# Mutating a minibinder against HxlR

The target was HxlR, a bacterial HTH-type transcriptional activator.

Target sequence: MECKEVDSRPFSYTMSLIDGKWKMHILFWLWRRDVLRYNELKRSLDGVTHKMLSNQLKELEQDRLIIRNEYPQIPPKVEYSLSEKGKSLMPVLHEICHWGKKHIDEEF

Starting binder: DDDDDSLSEEFIIPYDQLVDYLYDNPGNYAGLFSELMAKFMKKIAKKLEKLDDDDDDKYDELFEKSGKALVAYINSGDEEELEEVLKQ

Co-folded model of the target and the binder:
């Protein structure tokens, strides 16, 4: 079923989950690396502040797109990964990357 | 009541930032992690969560002071470092 032939609710729903300056970037890095600690994410996201990254991670977790794993070790460790719902976005992320790769290369 | 129940119902991202700070800056790295440190980190995380989105400088200042106080506590057992940060 083509999205443009249905009402806007499915599109608006999806945008409500991934809309935000850093959410797709966070999902992209977790897709590439499987698991990242907070500082690893921050280093991968050039220009993000602590407050912004904190807010974006909280929203992604509330929307069940990422999983927070806490390990009982010393010192304790917290890691982030994609949930099953977050992983189901991989075909979408793949198409975004494919479109980008095609158009970047074609300009040469 | 107890700051611990915020971890059982929803996580506080600033707590994760402090955990990761300790992972990268273990001090003496004797593996010490006490209930006092956990309680301090939860209190600081709540303070950080309550700061305005526009207060990046206050956020960074409190976070850095808290991380340094935790490492100082690990290295020396000096609880005054933790208490001084909480008074602010």
């Amino acid at each position: 079923m083509e999205c443009k032939e249905v009402d806007s609710r499915p599109f608006s729903y999806t945008m409500s989950l991934i809309d935000g300056k850093w959410k797709m970037h966070i999902l992209f890095w977790l897709w590439r690396r499987d698991v990242l600690r907070y500082n690893e994410l921050k280093r991968s996201l050039d220009g993000v502040t602590h407050k912004m990254l904190s807010n974006q991670l909280k929203e992604l977790e509330q929307d069940r797109l990422i999983i927070r794993n806490e390990y009982p070790q010393i010192p304790p460790k917290v890691e982030y990964s994609l949930s099953e719902k977050g992983k189901s976005l991989m075909p979408v992320l793949h198409e975004i990357c494919h479109w980008g790769k095609k158009h970047i290369d074609e300009e040469f | 009541d107890d700051d611990d129940d915020s971890l059982s119902e929803e996580f506080i991202i600033p707590y994760d930032q402090l955990v990761d700070y300790l992972y990268d800056n273990p001090g003496n790295y004797a593996g010490l992690f006490s209930e006092l440190m956990a309680k301090f980190m939860k209190k600081i995380a709540k303070k950080l969560e309550k700061l305005d989105d526009d207060d990046d400088d206050k956020y960074d200042e409190l976070f850095e002071k808290s991380g340094k106080a935790l490492v100082a506590y690990i290295n020396s057992g000096d609880e005054e470092e933790l208490e001084e940060v909480l008074k602010q």

All structures were predicted, and every effect on binding was judged from those models rather than measured.

1. L22R+F33L made the binder less likely to bind, by the model. The mutations put a charge in place of a leucine in its first helix and removed an aromatic ring from the following loop. Neither the starting design nor this variant could be placed reliably on the target, so contacts offered no explanation.

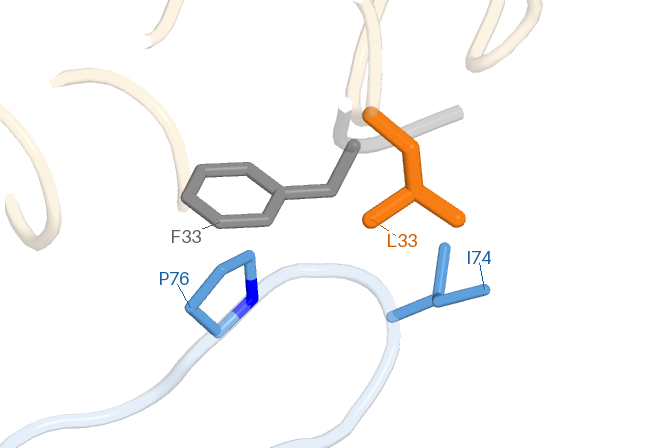
F33L is shown with target I74 and P76; in the close-ups, the old side chain is gray, the new one orange and the target's residues blue. The close-ups each come from a single predicted structure, whose polar contacts are dashed; some don't hold up in repeat predictions, and the text doesn't count them.

2. F11Q+Y15H gave a predicted loss against the starting design. Two large aromatic side chains in the binder's first helix became smaller, more polar ones. With the binding position uncertain before and after, the loss could not be traced to either mutation.

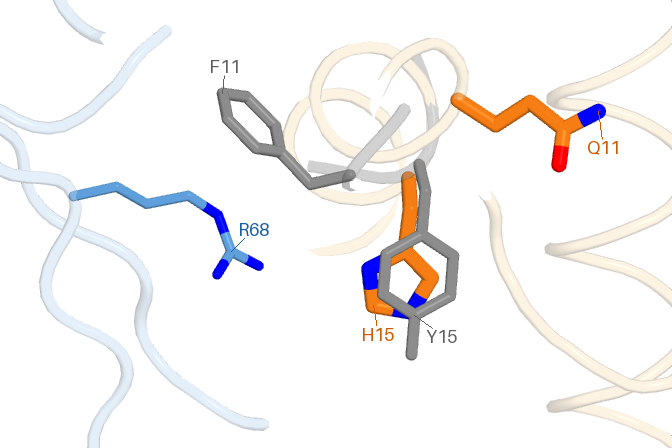
F11Q+Y15H is shown with target R68, the old binder laid onto the new pose.

3. D20T+D24W+F33L was computed to be unfavorable. It removed two negative charges from the binder's first helix, added a bulky tryptophan and again shrank loop residue 33. No dependable complex emerged to show which of these mattered.

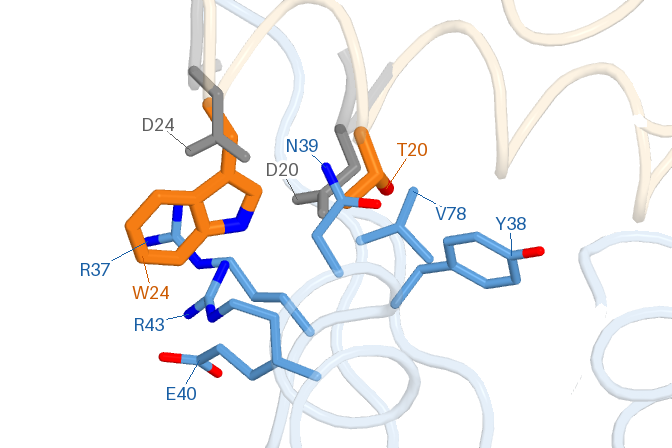
D20T+D24W is shown with target R37, Y38, N39, E40, R43 and V78.

4. With Q17V, the binder was predicted to bind more weakly than the starting design. Valine branches close to the backbone and generally suits a helix less well than glutamine, which may have counted in the binder's first helix. There were no trustworthy contacts to compare.

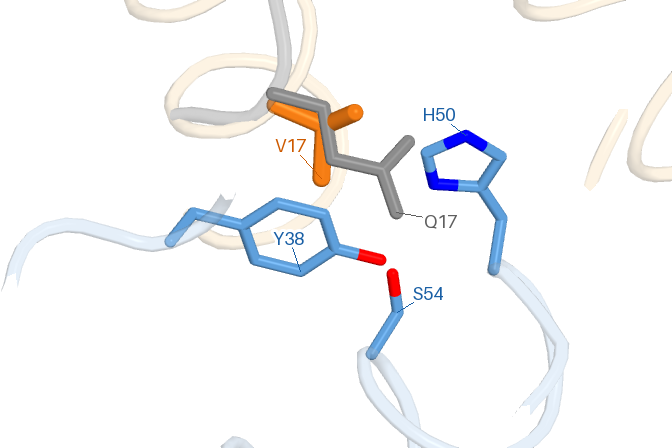
Q17V is shown with target Y38, H50 and S54.

5. G27P brought a predicted loss. In the loop after the binder's first helix, it exchanged the most flexible residue for the most constrained. The loop may have needed that freedom, but the model settled on no binding position for either sequence.

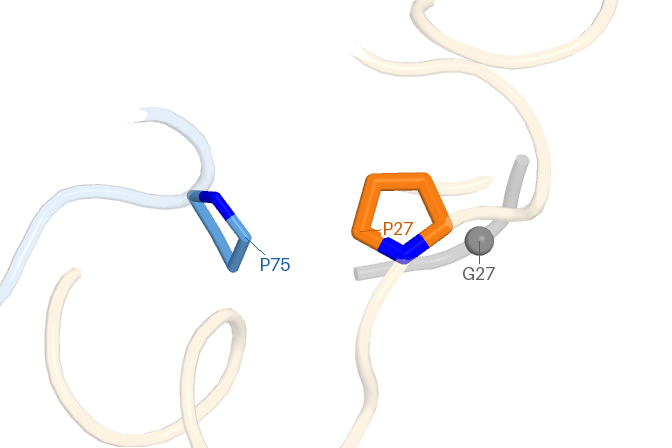
G27P is shown with target P75, the old binder laid onto the new pose.

6. The model rated L48W less likely to bind. Tryptophan added considerable bulk to the binder's second helix without producing a well-defined complex, and the cause of the loss remained unclear. The starting design was still the current lead.

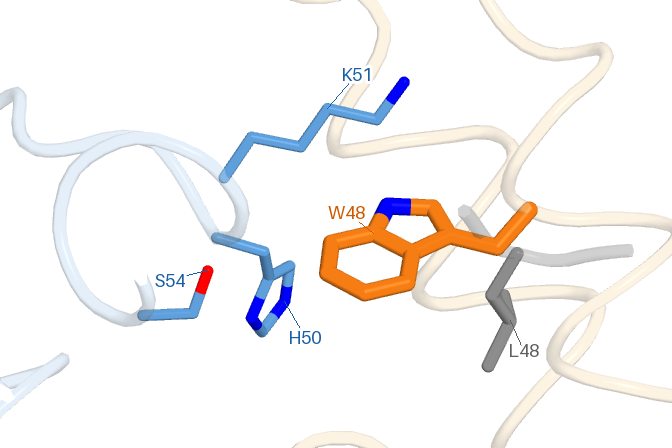
L48W is shown with target H50, K51 and S54, the old binder laid onto the new pose.

7. E9L+I12Q+P14L produced a large predicted gain and became the current lead. For the first time, the binder had a well-defined place on the target. In its first helix, L9 lay against target K58, whose long carbon stem can accommodate a leucine, and the polar Q12 lay against R68 on a target strand. Binder L14 made no consistent target contact, but replacing proline restored a backbone hydrogen-bond donor and may have steadied the helix. Because the mutations came together, none could be credited alone.

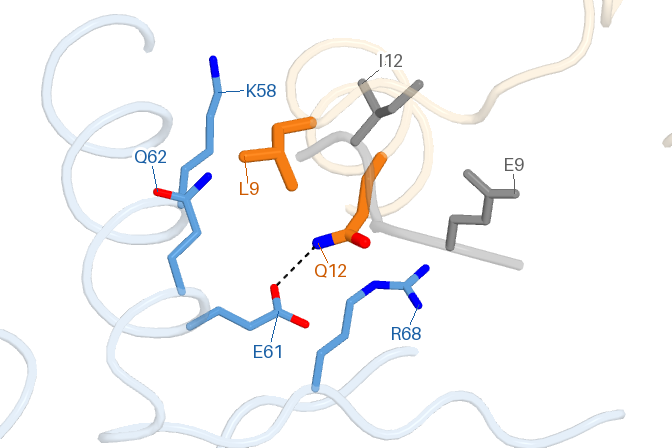
I12Q and E9L are shown with target K58, E61, Q62 and R68.

8. Y15F was predicted to bind far more weakly than the current lead. Binder Y15, in the first helix, had hydrogen-bonded to target E70 and rested against E70, P76 and V78. Phenylalanine kept the ring and lacked only the hydroxyl, yet the model could no longer place the binder reliably. This suggested that the hydrogen bond was an important anchor, and that a greasy ring alone was a poor neighbor for the glutamate.

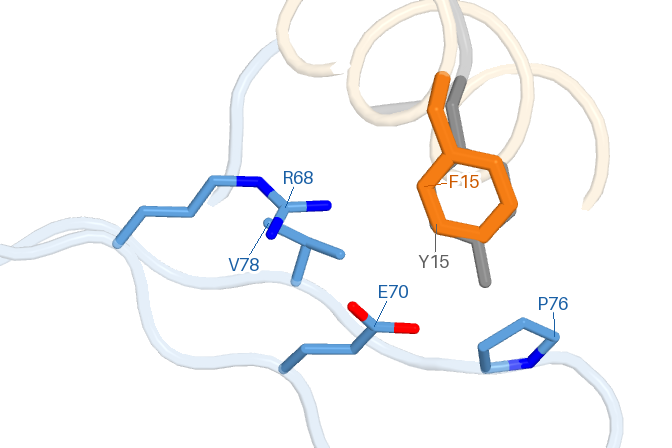
Y15F is shown with target R68, E70, P76 and V78.

9. Q12K was computed to be strongly unfavorable. The binder's neutral Q12 had sat against target R68, and with lysine there the complex became uncertain. Repulsion between two positive side chains was a plausible reason, since glutamine offers polarity without that cost.

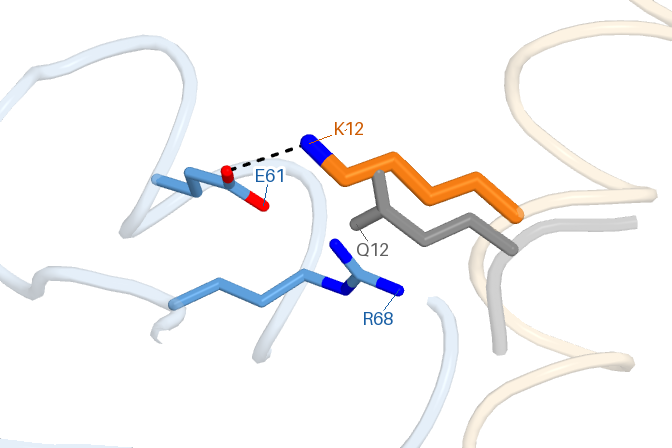
Q12K is shown with target E61 and R68.

10. Y59L+F63N led to a large predicted loss. In the binder's third helix, Y59 had covered target H50 and K51, while F63 also touched H50. Flat rings suit a histidine's face and a lysine's stem, and the variant, with neither ring, had no reliable binding position. Losing that surface probably hurt, though each mutation's share was unknown.

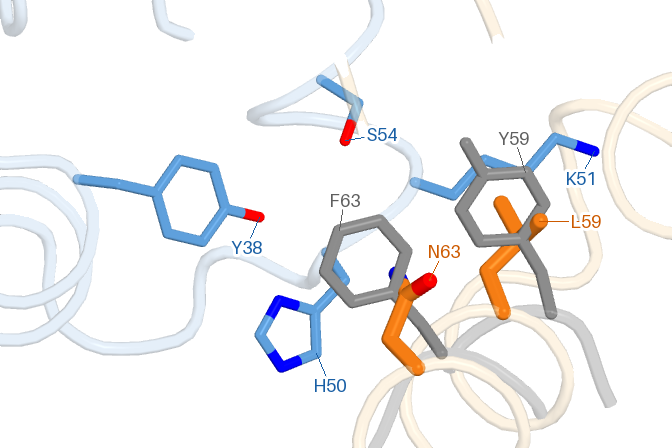
Y59L+F63N is shown with target Y38, H50, K51 and S54, the variant laid onto the earlier design's pose.

11. L9D+Y23E+L32F was much less likely to bind, by the model. Binder L9 had leaned on target K58 and binder Y23 on target R37, while the binder's loop residue L32 only grazed the target loop at I74, P75 and P76. The new acids might have paired with the lysine and arginine, but no credible complex formed. Nonpolar surface may have mattered more than charge at those sites, or the larger F32 may have fitted badly.

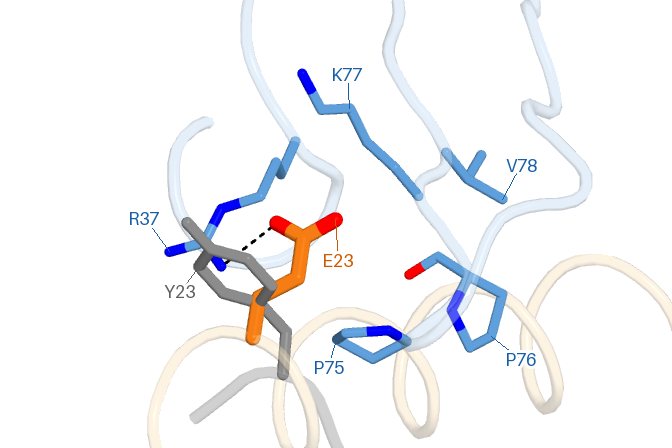
Y23E is shown with target R37, P75, P76, K77 and V78.

12. For Q17G+D24E+D60E, the predicted loss was large. Binder Q17 had touched target Y38 and hydrogen-bonded to H50, and binder D24 had formed a salt bridge with target R37. In the binder's third helix, D60 had nestled against target T49 and H50 and hydrogen-bonded to the backbone of H50 and K51. The variant could not be placed with confidence. Glycine may have loosened the first helix, or the longer E60 may have overshot backbone groups that aspartate reached neatly.

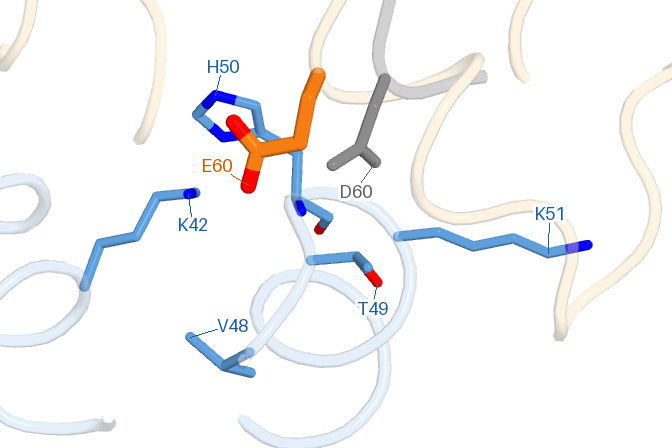
D60E is shown with target K42, V48, T49, H50 and K51, the variant laid onto the earlier design's pose.

13. D24E alone was predicted to bind more tightly and became the current lead. Where the binder's aspartate had formed a salt bridge with target R37, glutamate bridged both R37 and R43, presumably because its extra carbon extended its reach. Elsewhere, binder D56 came into contact with target K51. The result also suggested that the previous variant had suffered from Q17G, D60E or both.

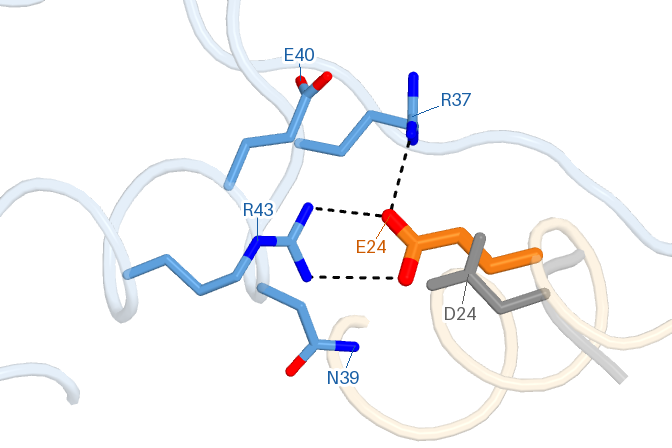
D24E is shown with target R37, N39, E40 and R43.

14. The model judged Y23I+D55E+D60Y far less likely to bind, and E24 stayed in the unchanged current lead. Binder Y23 had lain against target R37 and K77, and binder D60 had held the backbone of target H50 and K51. D55, in a binder loop, had no regular target partner. With the complex now uncertain, the loss of the broad ring at 23 and of the compact hydrogen-bond acceptor at 60 were the likelier causes, although neither was tested alone.

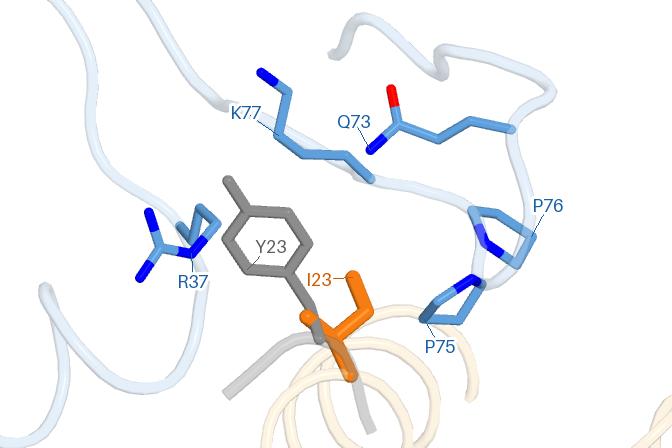
Y23I is shown with target R37, Q73, P75, P76 and K77, the variant laid onto the earlier design's pose.

15. L22T+L51K came out as a large predicted loss. Binder L22 had made a nonpolar contact with target P75, and L51, in the binder's second helix, had only brushed target K51. Threonine offered less greasy surface to the proline, and the new lysine could have repelled the target's own. Either might explain why the binder no longer had a clear position.

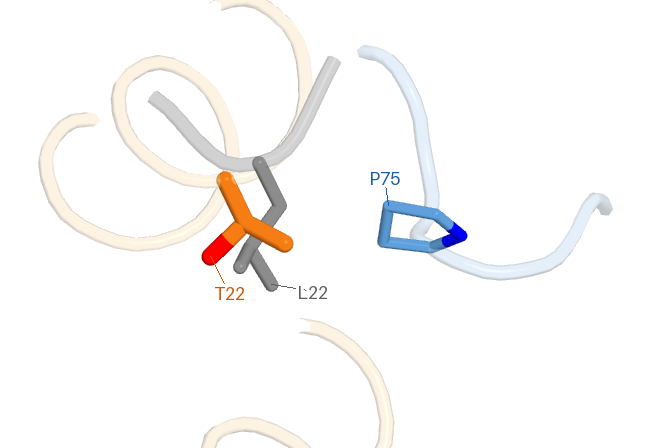
L22T is shown with target P75.

16. D20E+L51M+D53N was computed to be highly unfavorable. Binder D20 had sat against target R37 and N39, forming a salt bridge with the first and hydrogen bonds to both the side chain and backbone of the second. Binder L51 and D53 had only slight contact with target K51. No reliable complex remained, and D20E was the main suspect, though not isolated. The extra length that helped at position 24 could have disrupted this closely fitted network.

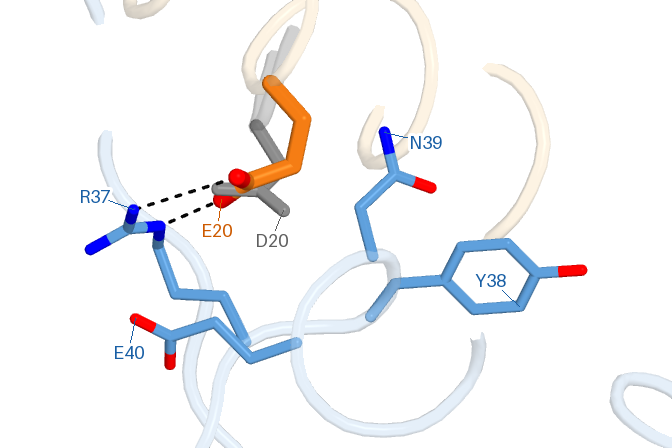
D20E is shown with target R37, Y38, N39 and E40.

17. Q17A+A38M gave a predicted gain and became the current lead. Binder residue 17 touched target Y38 both before and after, while residue 38, in the binder's second helix, had no lasting target contact in either form. Binder Y15 lost its contact with target P76, so the contacts did not explain the gain. Alanine favors helices more than the valine or glycine tried earlier, and methionine might have improved the binder's own packing, but the two effects could not be separated.

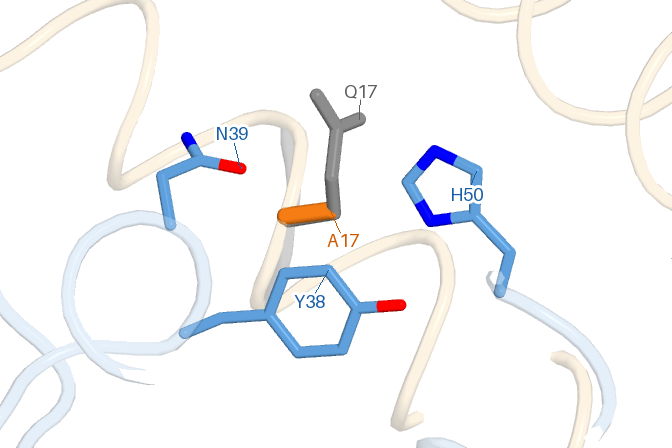
Q17A is shown with target Y38, N39 and H50.

18. With F63M, the binder was predicted to bind much more weakly than the current lead. Methionine in the binder's third helix still touched target H50, as phenylalanine had, so the identity of the partner did not account for the loss. A rigid ring probably fitted the histidine better than a flexible chain did, which agreed with the earlier loss in the variant containing F63N.

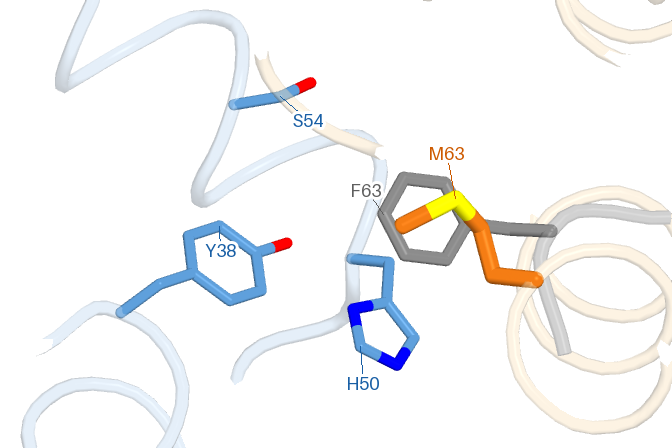
F63M is shown with target Y38, H50 and S54.

19. Q12P+D52L caused a large predicted loss. In the current lead, binder Q12 hydrogen-bonded to target E61 and lay against R68, and binder D52 made a backbone hydrogen bond with target K51. The variant had no dependable binding position. Proline could not donate glutamine's hydrogen bond and may have distorted the first helix, while leucine removed a negative charge near the target lysine. Either or both could have been responsible.

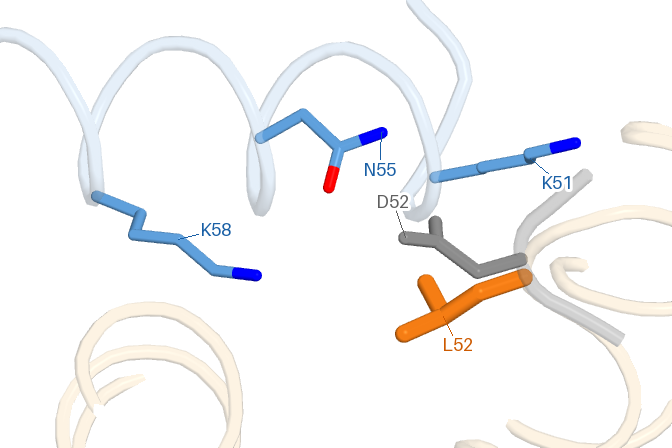
D52L is shown with target K51, N55 and K58, the variant laid onto the earlier design's pose.

The best design overall came from variant 17 and carried E9L+I12Q+P14L+Q17A+D24E+A38M. It had a confidently modelled interface and was far more likely to bind, by the model, than the starting design.

Final binder: DDDDDSLSLEFQILYDALVDYLYENPGNYAGLFSELMMKFMKKIAKKLEKLDDDDDDKYDELFEKSGKALVAYINSGDEEELEEVLKQ

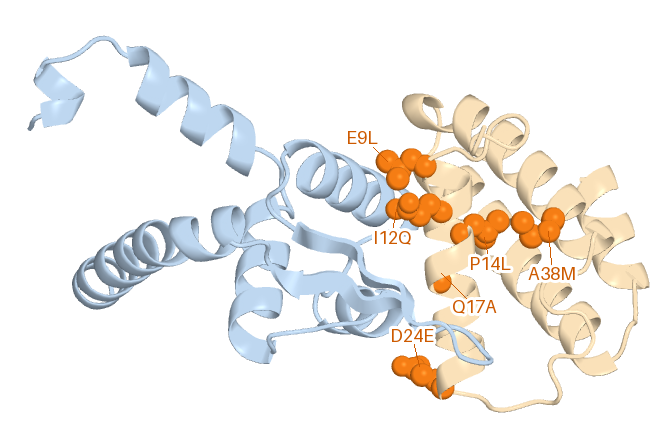
The whole final complex is shown with the target in pale blue, the binder in pale orange and the side chains that differ from the start as orange spheres.

Against HxlR, the predictions favored a binder whose first helix carried most of the interface, with polar groups matched to particular partners. These were a neutral Q12 beside target E61 and R68, the Y15 hydroxyl for target E70, a short D20 for target R37 and N39, and a longer E24 that reached target R37 and R43 despite lying near the like-charged E40. Binder E10 paired with target K58, and binder D16 with target R68 and Y80, although neither position was varied.

Nonpolar and aromatic side chains completed this face in the model. Binder L9 met target K58, I13 and A17 met target Y38, and Y23 met target R37 and K77. Binder V19, L22, Y29, L32 and F33 together covered the target's I74, P75, P76 and V78. At a second patch, around target H50 and K51, the predictions favored the third helix's rings at 59 and 63, a short D60 for the target backbone and an acidic D56 for the lysine.

The clearest things to avoid, each a large predicted loss on its own, were removing the hydroxyl at binder position 15, placing lysine at 12 and trading the ring at 63 for methionine. Combined mutations argued more tentatively against proline or glycine within the first helix, lengthening D20 or D60, and giving up the tyrosines at 23 and 59.